# Mutations in a minibinder against a Nocardioides marmorisolisilvae metallophosphoesterase

Target, the metallophosphoesterase (possibly a single domain of it): MRTAFMSDVHGNLPALDACLAHAERRGCEHLLVLGDVVGYWDDGIACLDRLRSVGASFLRGNHEAMLLGDLDVPAGAESVYRLSETREQLSAEQRRFLAGLEPRRELELGGRRWLLVHGTPDDPLEGYAYPDGDLAAFENLTFDYVVMGNTHRAMLRKAGQVTVVNVGSVGLSRDIGSRSTFGVYDASTDQLSIEEVPMNVDLVRRNYPEAHPSVRAVLDRGPT

Starting binder, 84 residues: MSELAKEIKRALKSSLETPEDYEKDVKSAENLSLFISVMRIPDGYVVFDYLNGKAVRIGKEDAEKFMEEFEKLSDREVDEFLGR

This is the structural model for those sequences.
């Protein structure tokens, strides 16, 4: 049994569809989305509907919290986040669905204990755990896997007995801007990998001419 | 973080001006991150901080130096600049 972990789709439907096709080719039977389906690119509703149609399970990201008014949008940030139109288009049913999501979930998968958070264990909605960060705090956790998003930077590291994972971003990767990342776990082998999927950058640019220029510029981000 | 970047961060924090105050005057933009841009206007340059809703005018030489230095910052250092 294979499980896909995606995060930070951010309304990038072409990137999402490419990742879904890749997950299918990898034989993934389950999909967990770690939040931030909306914001930045303009297809947040379409991405939400697509992910629900394939039976994904969801965590809540900070962009969903801002969309619903449960978290303030920082002054001036709306021009970059572009949440207002998505908020207007949200149906009452979609709003109720998103309102029921939590930024943190524990589960058992492959005989292992998993913690899923959008941010970090100590700040599930907004925390950042960067690949070059200090992971000592993770060593005391009683999970075999901790899986995160929010930074848009993929990592796969060990902190004591804990496998510390950030799946990066489907829609707005800060690793290589023309590539999506997501995680795949094979329960039969107890192996987790970070997958890279080429993005059709020309299509993304054509689809979202109104996305903020700083967001569009991320597509040009090269290897770091 | 350079002394120039620290000075600009302090000026942004104390500024009463916003990106909206300048948007109609912008001739070109250099987007340094998702939230930090340097804008050319008819009479100079402005740093926009979209996250905090702040703007501050700077001179051309400071703008060029700031852009060069900011480009070298890691994502974590950019977040520190923004106050995250």
């Amino acid at each position: 049994m294979r499980t896909a972990f995606m995060s930070d789709v951010h309304g990038n439907l072409p990137a999402l569809d490419a990742c879904l096709a890749h997950a299918e080719r990898r034989g993934c039977e389950h999909l967990l989305v770690l939040g931030d389906v909306v914001g930045y690119w303009d297809d947040g509703i379409a991405c939400l509907d697509r992910l629900r149609s394939v039976g994904a399970s969801f965590l809540r990201g900070n962009h969903e919290a801002m969309l619903l008014g449960d978290l303030d949008v920082p002054a001036g940030a709306e021009s970059v986040y572009r949440l207002s139109e998505t908020r207007e288009q949200l149906s009452a049913e979609q709003r109720r669905f998103l309102a029921g999501l939590e930024p943190r979930r524990e589960l058992e998968l492959g005989g292992r204990r998993w913690l899923l958070v959008h941010g970090t264990p100590d700040d599930p909605l907004e925390g950042y755990a960067y690949p070059d960060g200090d992971l000592a705090a993770f060593e005391n956790l009683t999970f075999d896997y901790v899986v995160m998003g929010n930074t848009h930077r993929a990592m796969l590291r060990k902190a004591g007995q804990v496998t510390v994972v950030n799946v990066g971003s489907v829609g707005l990767s800060r690793d290589i801007g023309s590539r999506s990342t997501f995680g795949v776990y094979d329960a039969s082998t107890d192996q987790l990998s970070i997958e890279e999927v080429p993005m059709n950058v020309d299509l993304v640019r054509r689809n979202y001419p109104e996305a903020h220029p700083s967001v569009r510029a991320v597509l040009d981000r090269g290897p770091t | 973080m350079s002394e120039l970047a620290k000075e600009i961060k302090r000026a942004l924090k104390s500024s009463l001006e916003t990106p909206e105050d300048y948007e109609k005057d912008v001739k070109s933009a250099e987007n340094l991150s998702l939230f930090i841009s340097v804008m050319r206007i008819p009479d100079g340059y402005v740093v926009f901080d979209y996250l905090n809703g702040k703007a501050v005018r700077i001179g051309k030489e400071d703008a060029e130096k700031f852009m060069e230095e900011f480009e070298k910052l890691s994502d974590r250092e950019v977040d520190e600049f923004l106050g995250r």

All structures and binding changes described here were computational predictions, not experimental observations.

## L34→R and D75→E

The binder mutant carrying L34→R and D75→E ranked far worse than the starting design, which remained the incumbent. It could not be placed reliably on the target. The loop residue L34 had nestled against target Y40, L172, V215 and V218, while D75, in binder helix 4, had formed salt bridges with target R153, R174 and R221. Arginine brought charge to a largely hydrophobic patch, and glutamate lengthened the reach of the acid. Either could have disrupted the fit.

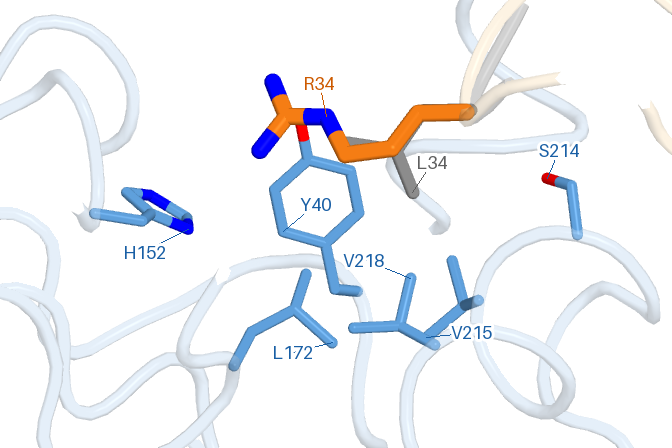
L34→R superposed on the earlier pose near target Y40, L172, V215 and V218, with the old side chain gray, the new one orange and target residues blue. Only one of the repeated predictions is pictured each time, with dashes for its possible hydrogen bonds; only those that persist from model to model count as bonds in the text.

## F35→I and Y50→S

With F35→I and Y50→S, the modelled interaction became much weaker and no dependable binding geometry emerged. Both binder residues lay in loops. F35 had rested against target V80 and Y81, and Y50 against V80 and H212, with a main-chain hydrogen bond to A77. Removing both rings probably stripped away much of the packing around V80.

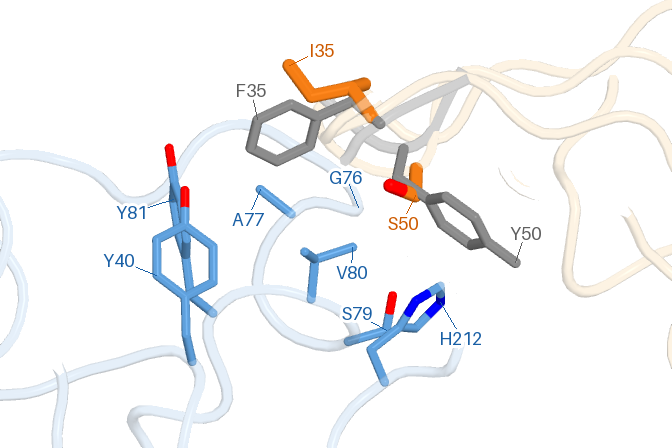
F35→I and Y50→S overlaid on the earlier pose beside target V80, Y81 and H212.

## F35→I and F48→Y

Pairing F35→I with F48→Y gave a far worse rank and left the binder's placement uncertain. F48, in binder strand 3, had made no lasting contact with the target. The recurrence of F35→I suggested that a branched aliphatic side chain could not replace the flat ring against target V80 and Y81, although the added hydroxyl at position 48 might have disturbed the binder's own packing.

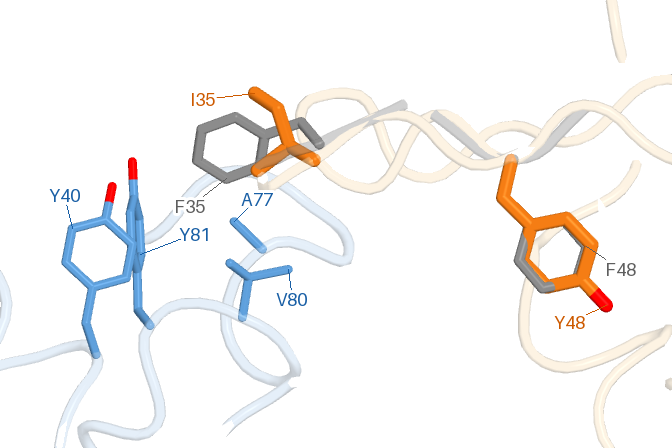
F35→I and F48→Y overlaid on the earlier pose, with target Y40, A77, V80 and Y81.

## I8→L and Y50→F

The I8→L, Y50→F mutant ranked far below the incumbent and lacked a credible bound arrangement. I8, in binder helix 1, had not engaged the target. Phenylalanine kept the ring that had met target V80 and H212 and removed only the hydroxyl. Because the hydrogen bond from Y50 to A77 had used backbone atoms, the old contacts did not explain so large a decline.

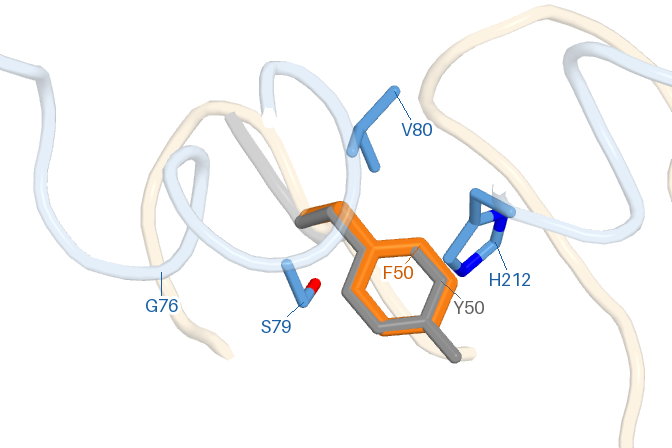
Y50→F superposed on the earlier pose near target G76, S79, V80 and H212.

## L34→M and F48→Y

L34→M together with F48→Y greatly weakened the modelled interaction, and the model settled on no reliable complex. Methionine preserved the hydrophobic character of binder position 34 but was unbranched and more flexible. The patch around target L172, V215 and V218 may have required the shape of leucine, though an indirect effect of F48→Y could not be excluded.

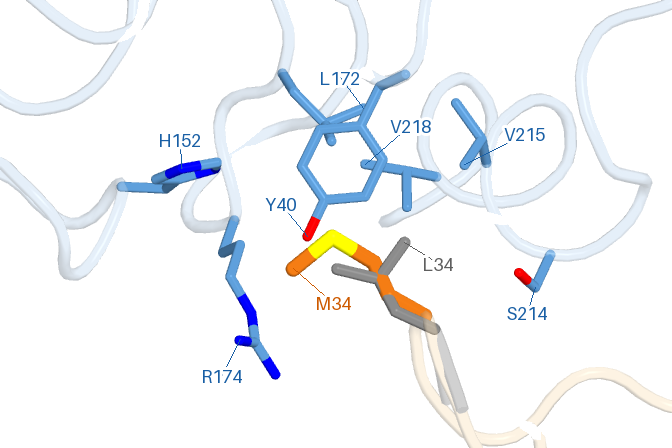
L34→M with target Y40, L172, S214, V215 and V218.

## L51→F and G53→H

The mutant with L51→F and G53→H ranked worse, and its position on the target was uncertain. The binder loop residue L51 had leaned on target P74, and G53, in strand 4, had shared a backbone hydrogen bond with target A75. A histidine in place of glycine might have crowded this close approach of the two main chains, but its effect was not separated from that of the phenylalanine.

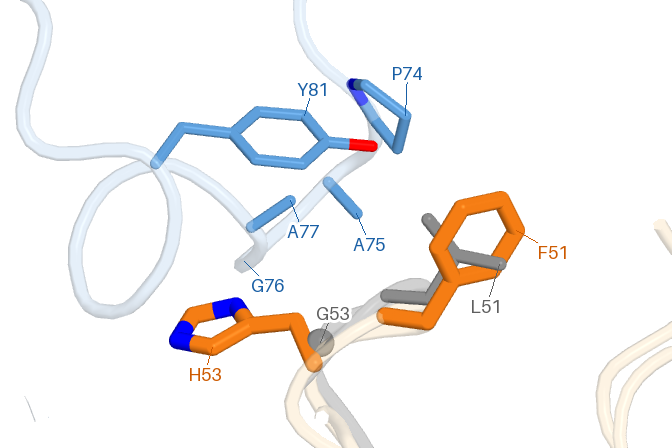
L51→F and G53→H beside target P74, A75, G76 and A77.

## L34→F and L51→R

A much weaker modelled interaction followed L34→F and L51→R, with no trustworthy pose. A rigid ring at binder position 34 may have fitted poorly among target Y40, L172, V215 and V218, in keeping with a preference for leucine's shape. At position 51, a charged side chain replaced a nonpolar contact with target P74. The starting design was still the incumbent.

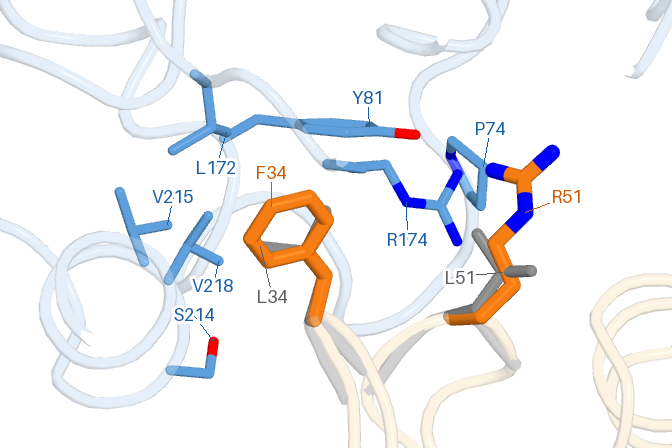
L34→F and L51→R overlaid on the earlier pose near target P74, L172, V215 and V218.

## K9→R and L51→Y

With K9→R and L51→Y, the modelled interaction became much stronger, and this mutant became the incumbent. Binder position 9, in helix 1, had no persistent target contact as either residue. Y51 kept the packing on target P74 and added a main-chain hydrogen bond to G76. Aromatic rings often stack well on proline, making tyrosine the likelier contributor, though it was not tested alone and phenylalanine had not helped alongside G53→H.

The gain came despite losses elsewhere: binder D75 no longer paired with target R221, R76 stopped packing on Y130, and R84 lost its hydrogen bond to Y81.

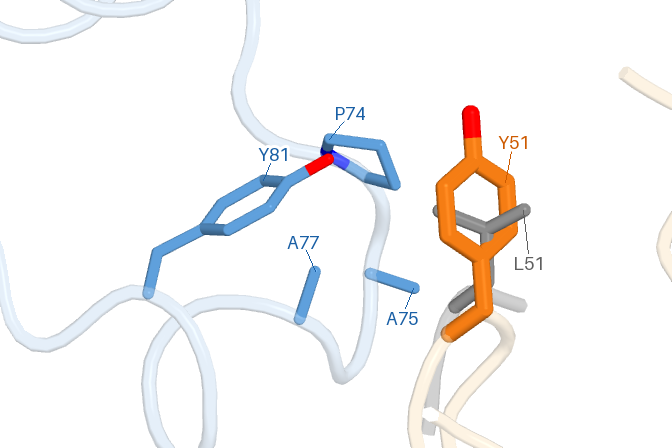
L51→Y with target P74, A75, A77 and Y81.

## Y51→M and R84→K

Y51→M combined with R84→K ranked worse than the new incumbent. Binder M51 retained both the contact with target P74 and the backbone bond to G76, so that bond did not require tyrosine. At the binder's C-terminus, K84 kept the hydrogen bond to target Y128, packed against it and avoided the close approach of R84 to the like-charged R174. Binder D75 also regained its salt bridge with R221. These contacts did not account for the decline, although the loss of a ring against P74 was one possible cause.

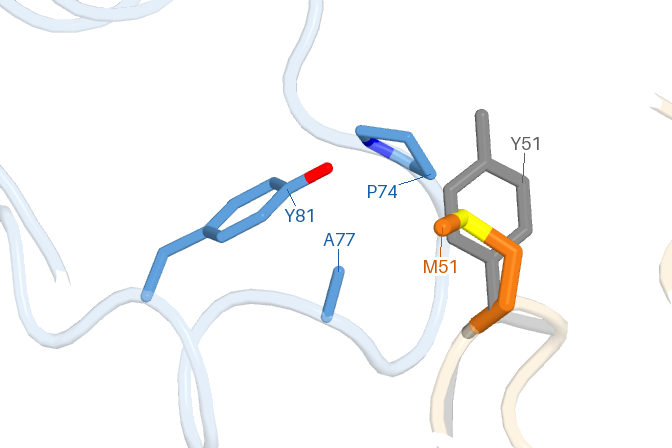
Y51→M with target P74, A77 and Y81.

## Y51→M and D75→F

For Y51→M with D75→F, the rank was far worse and no convincing complex was predicted. Binder D75 had lain against target Y130 and formed salt bridges with R153 and R174, which phenylalanine could not do. Since Y51→M had been compatible with a defined pose in the preceding mutant, removing the acid from this basic patch was the more probable cause.

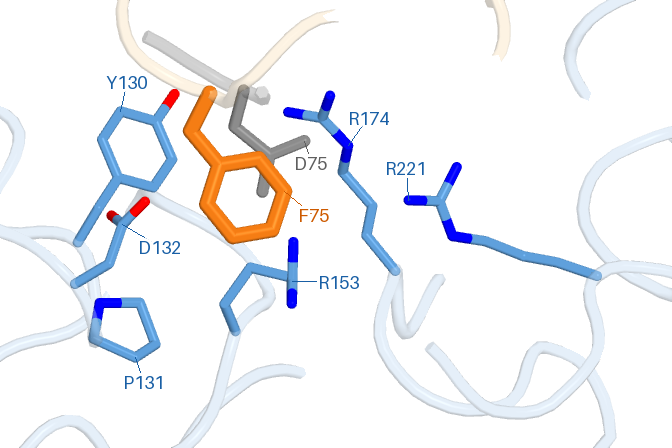
D75→F superposed on the earlier pose among target Y130, R153, R174 and R221.

## N31→R and R84→Y

Introducing N31→R and R84→Y made the modelled interaction far weaker and left the binding mode unresolved. N31, in binder strand 1, had touched target S214, and R84 had hydrogen-bonded to target Y128. Arginine might have been too long for the first site, or tyrosine a poor substitute for a flexible, basic residue at the second.

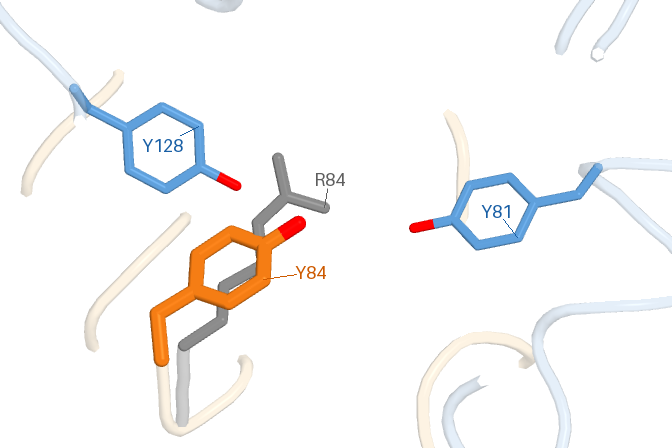
R84→Y overlaid on the earlier pose beside target Y81 and Y128.

## I8→V and N31→H

The I8→V, N31→H mutant ranked better and replaced the incumbent. Binder V8, like the isoleucine before it, stayed clear of the target. Whereas N31 had reached only target S214 in the previous incumbent, H31 lay against P213, S214 and A217. Its compact ring plausibly covered more of the beginning of this target helix, although I8→V might have contributed from within the binder.

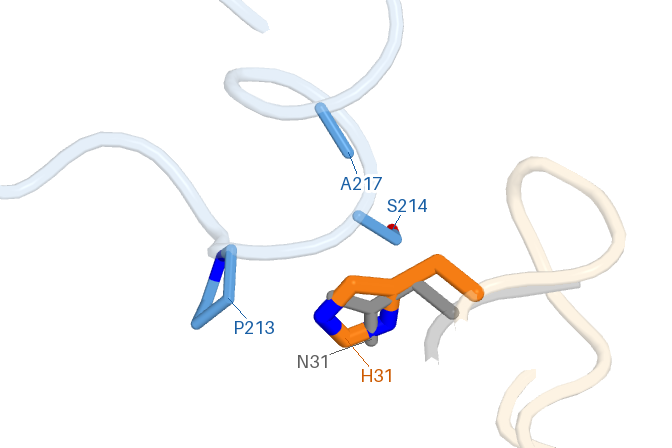
N31→H with target P213, S214 and A217.

## L34→M and Y50→F

Together, L34→M and Y50→F ranked far worse and yielded no well-defined pose. Binder L34 had still occupied the patch formed by target Y40, L172, V215 and V218, and Y50 had still met V80 and H212. Each mutation had already appeared in a poorly ranked mutant with a different partner. This strengthened the inference that even conservative changes were unwelcome at these positions, without isolating either.

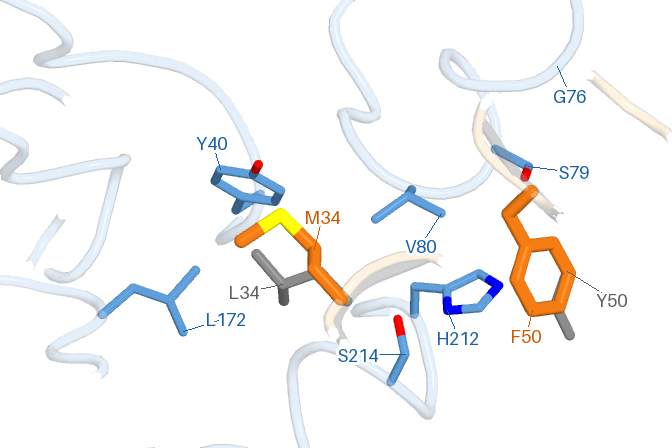
L34→M and Y50→F superposed on the earlier pose near target Y40, V80, L172 and H212.

## H31→V and N52→H

H31→V with N52→H left the rank essentially unchanged, and the incumbent was kept. Binder V31 contacted target S214 and A217 but not P213, while loop position 52 only grazed A75 and G76 as either residue. Elsewhere, binder D75 gained packing on target R174 and a salt bridge with R221, and R76 settled against Y130. Position 31 thus appeared not to need a ring, though these gains may have masked a small cost.

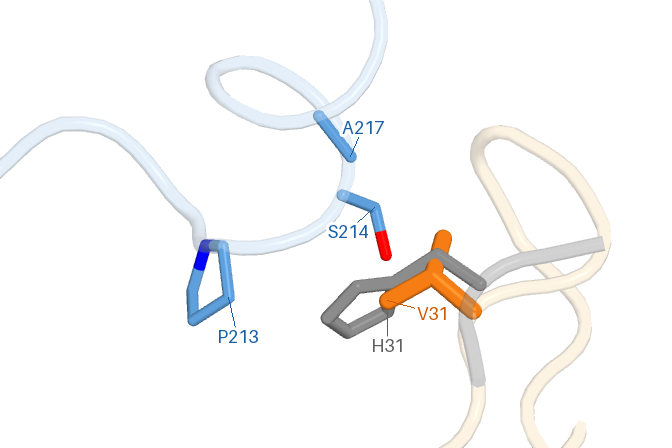
H31→V with target P213, S214 and A217.

## K60→E and R76→Y

The modelled interaction grew stronger with K60→E and R76→Y, and both were carried into a new incumbent. Binder position 60, in helix 3, had no stable target contact before or after. In helix 4, R76 had only brushed target Y128 and Y130, whereas Y76 packed against Y130 and G133 and hydrogen-bonded to the Y130 backbone. Binder D79 also came to rest on Y130. A ring bearing a hydroxyl seemed well suited to this target loop, though the charge reversal at position 60 could also have mattered.

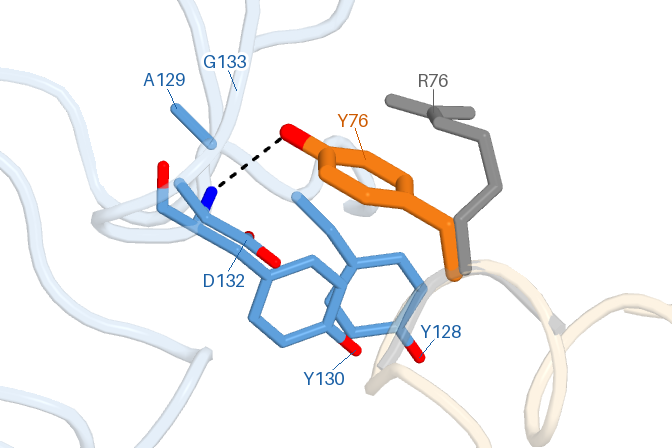
R76→Y with target Y128, Y130, D132 and G133.

## H31→S and D79→Y

The mutant bearing H31→S and D79→Y ranked far worse, with no reliable placement on the target. Serine offered little surface to target P213, S214 and A217, which binder H31 had covered. D79, in helix 4, had both packed against and hydrogen-bonded to target Y130, and a bulky tyrosine may have crowded that site. Either mutation could have been responsible.

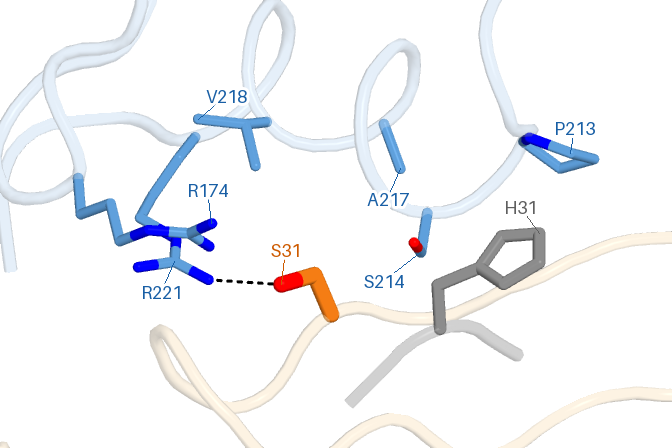
H31→S with target P213, S214, A217 and V218.

## The resulting design

The best design carried I8→V, K9→R, N31→H, L51→Y, K60→E and R76→Y. It ranked far better than the starting binder, and its interface was predicted with confidence.

Final sequence: MSELAKEVRRALKSSLETPEDYEKDVKSAEHLSLFISVMRIPDGYVVFDYYNGKAVRIGEEDAEKFMEEFEKLSDYEVDEFLGR

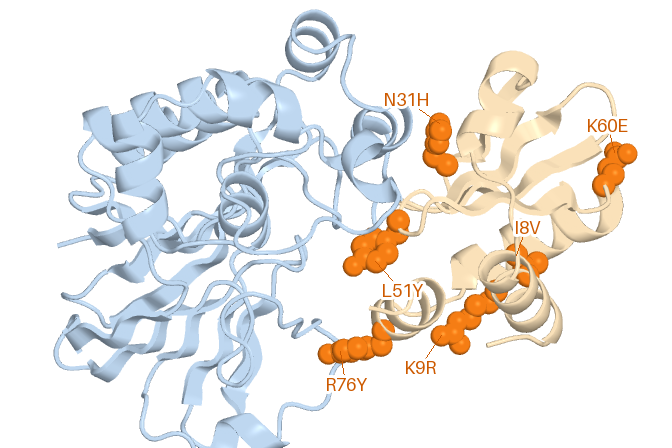
The whole final complex, with the target pale blue, the binder pale orange and side chains that differ from the start shown as orange spheres.

## What the predictions favored

Because mutations were made in pairs, preferences at single positions remained inferences. The predictions favored keeping binder L34 against target Y40, L172, V215 and V218, with its hydrogen bond to the S214 backbone, and keeping aromatic F35 and Y50 around target V80. Every mutant altering one of these residues ranked far worse, even when the change was conservative.

Around this core, the predictions favored tyrosine at binder position 51 against target P74, with main-chain bonds from positions 50 and 51 to target A77 and G76. A compact side chain suited position 31 beside target S214 and A217, with histidine preferred and valine apparently tolerated. In helix 4, they favored a short acid, D75, facing target R153 and R174, together with Y76 and D79 against target Y130. The terminal R84 was retained beside target Y128.

Changes to avoid, on the same paired evidence, were lengthening or removing the acid at position 75, placing arginine or serine at 31, replacing Y51 with methionine, and introducing rings at 53, 79 or 84.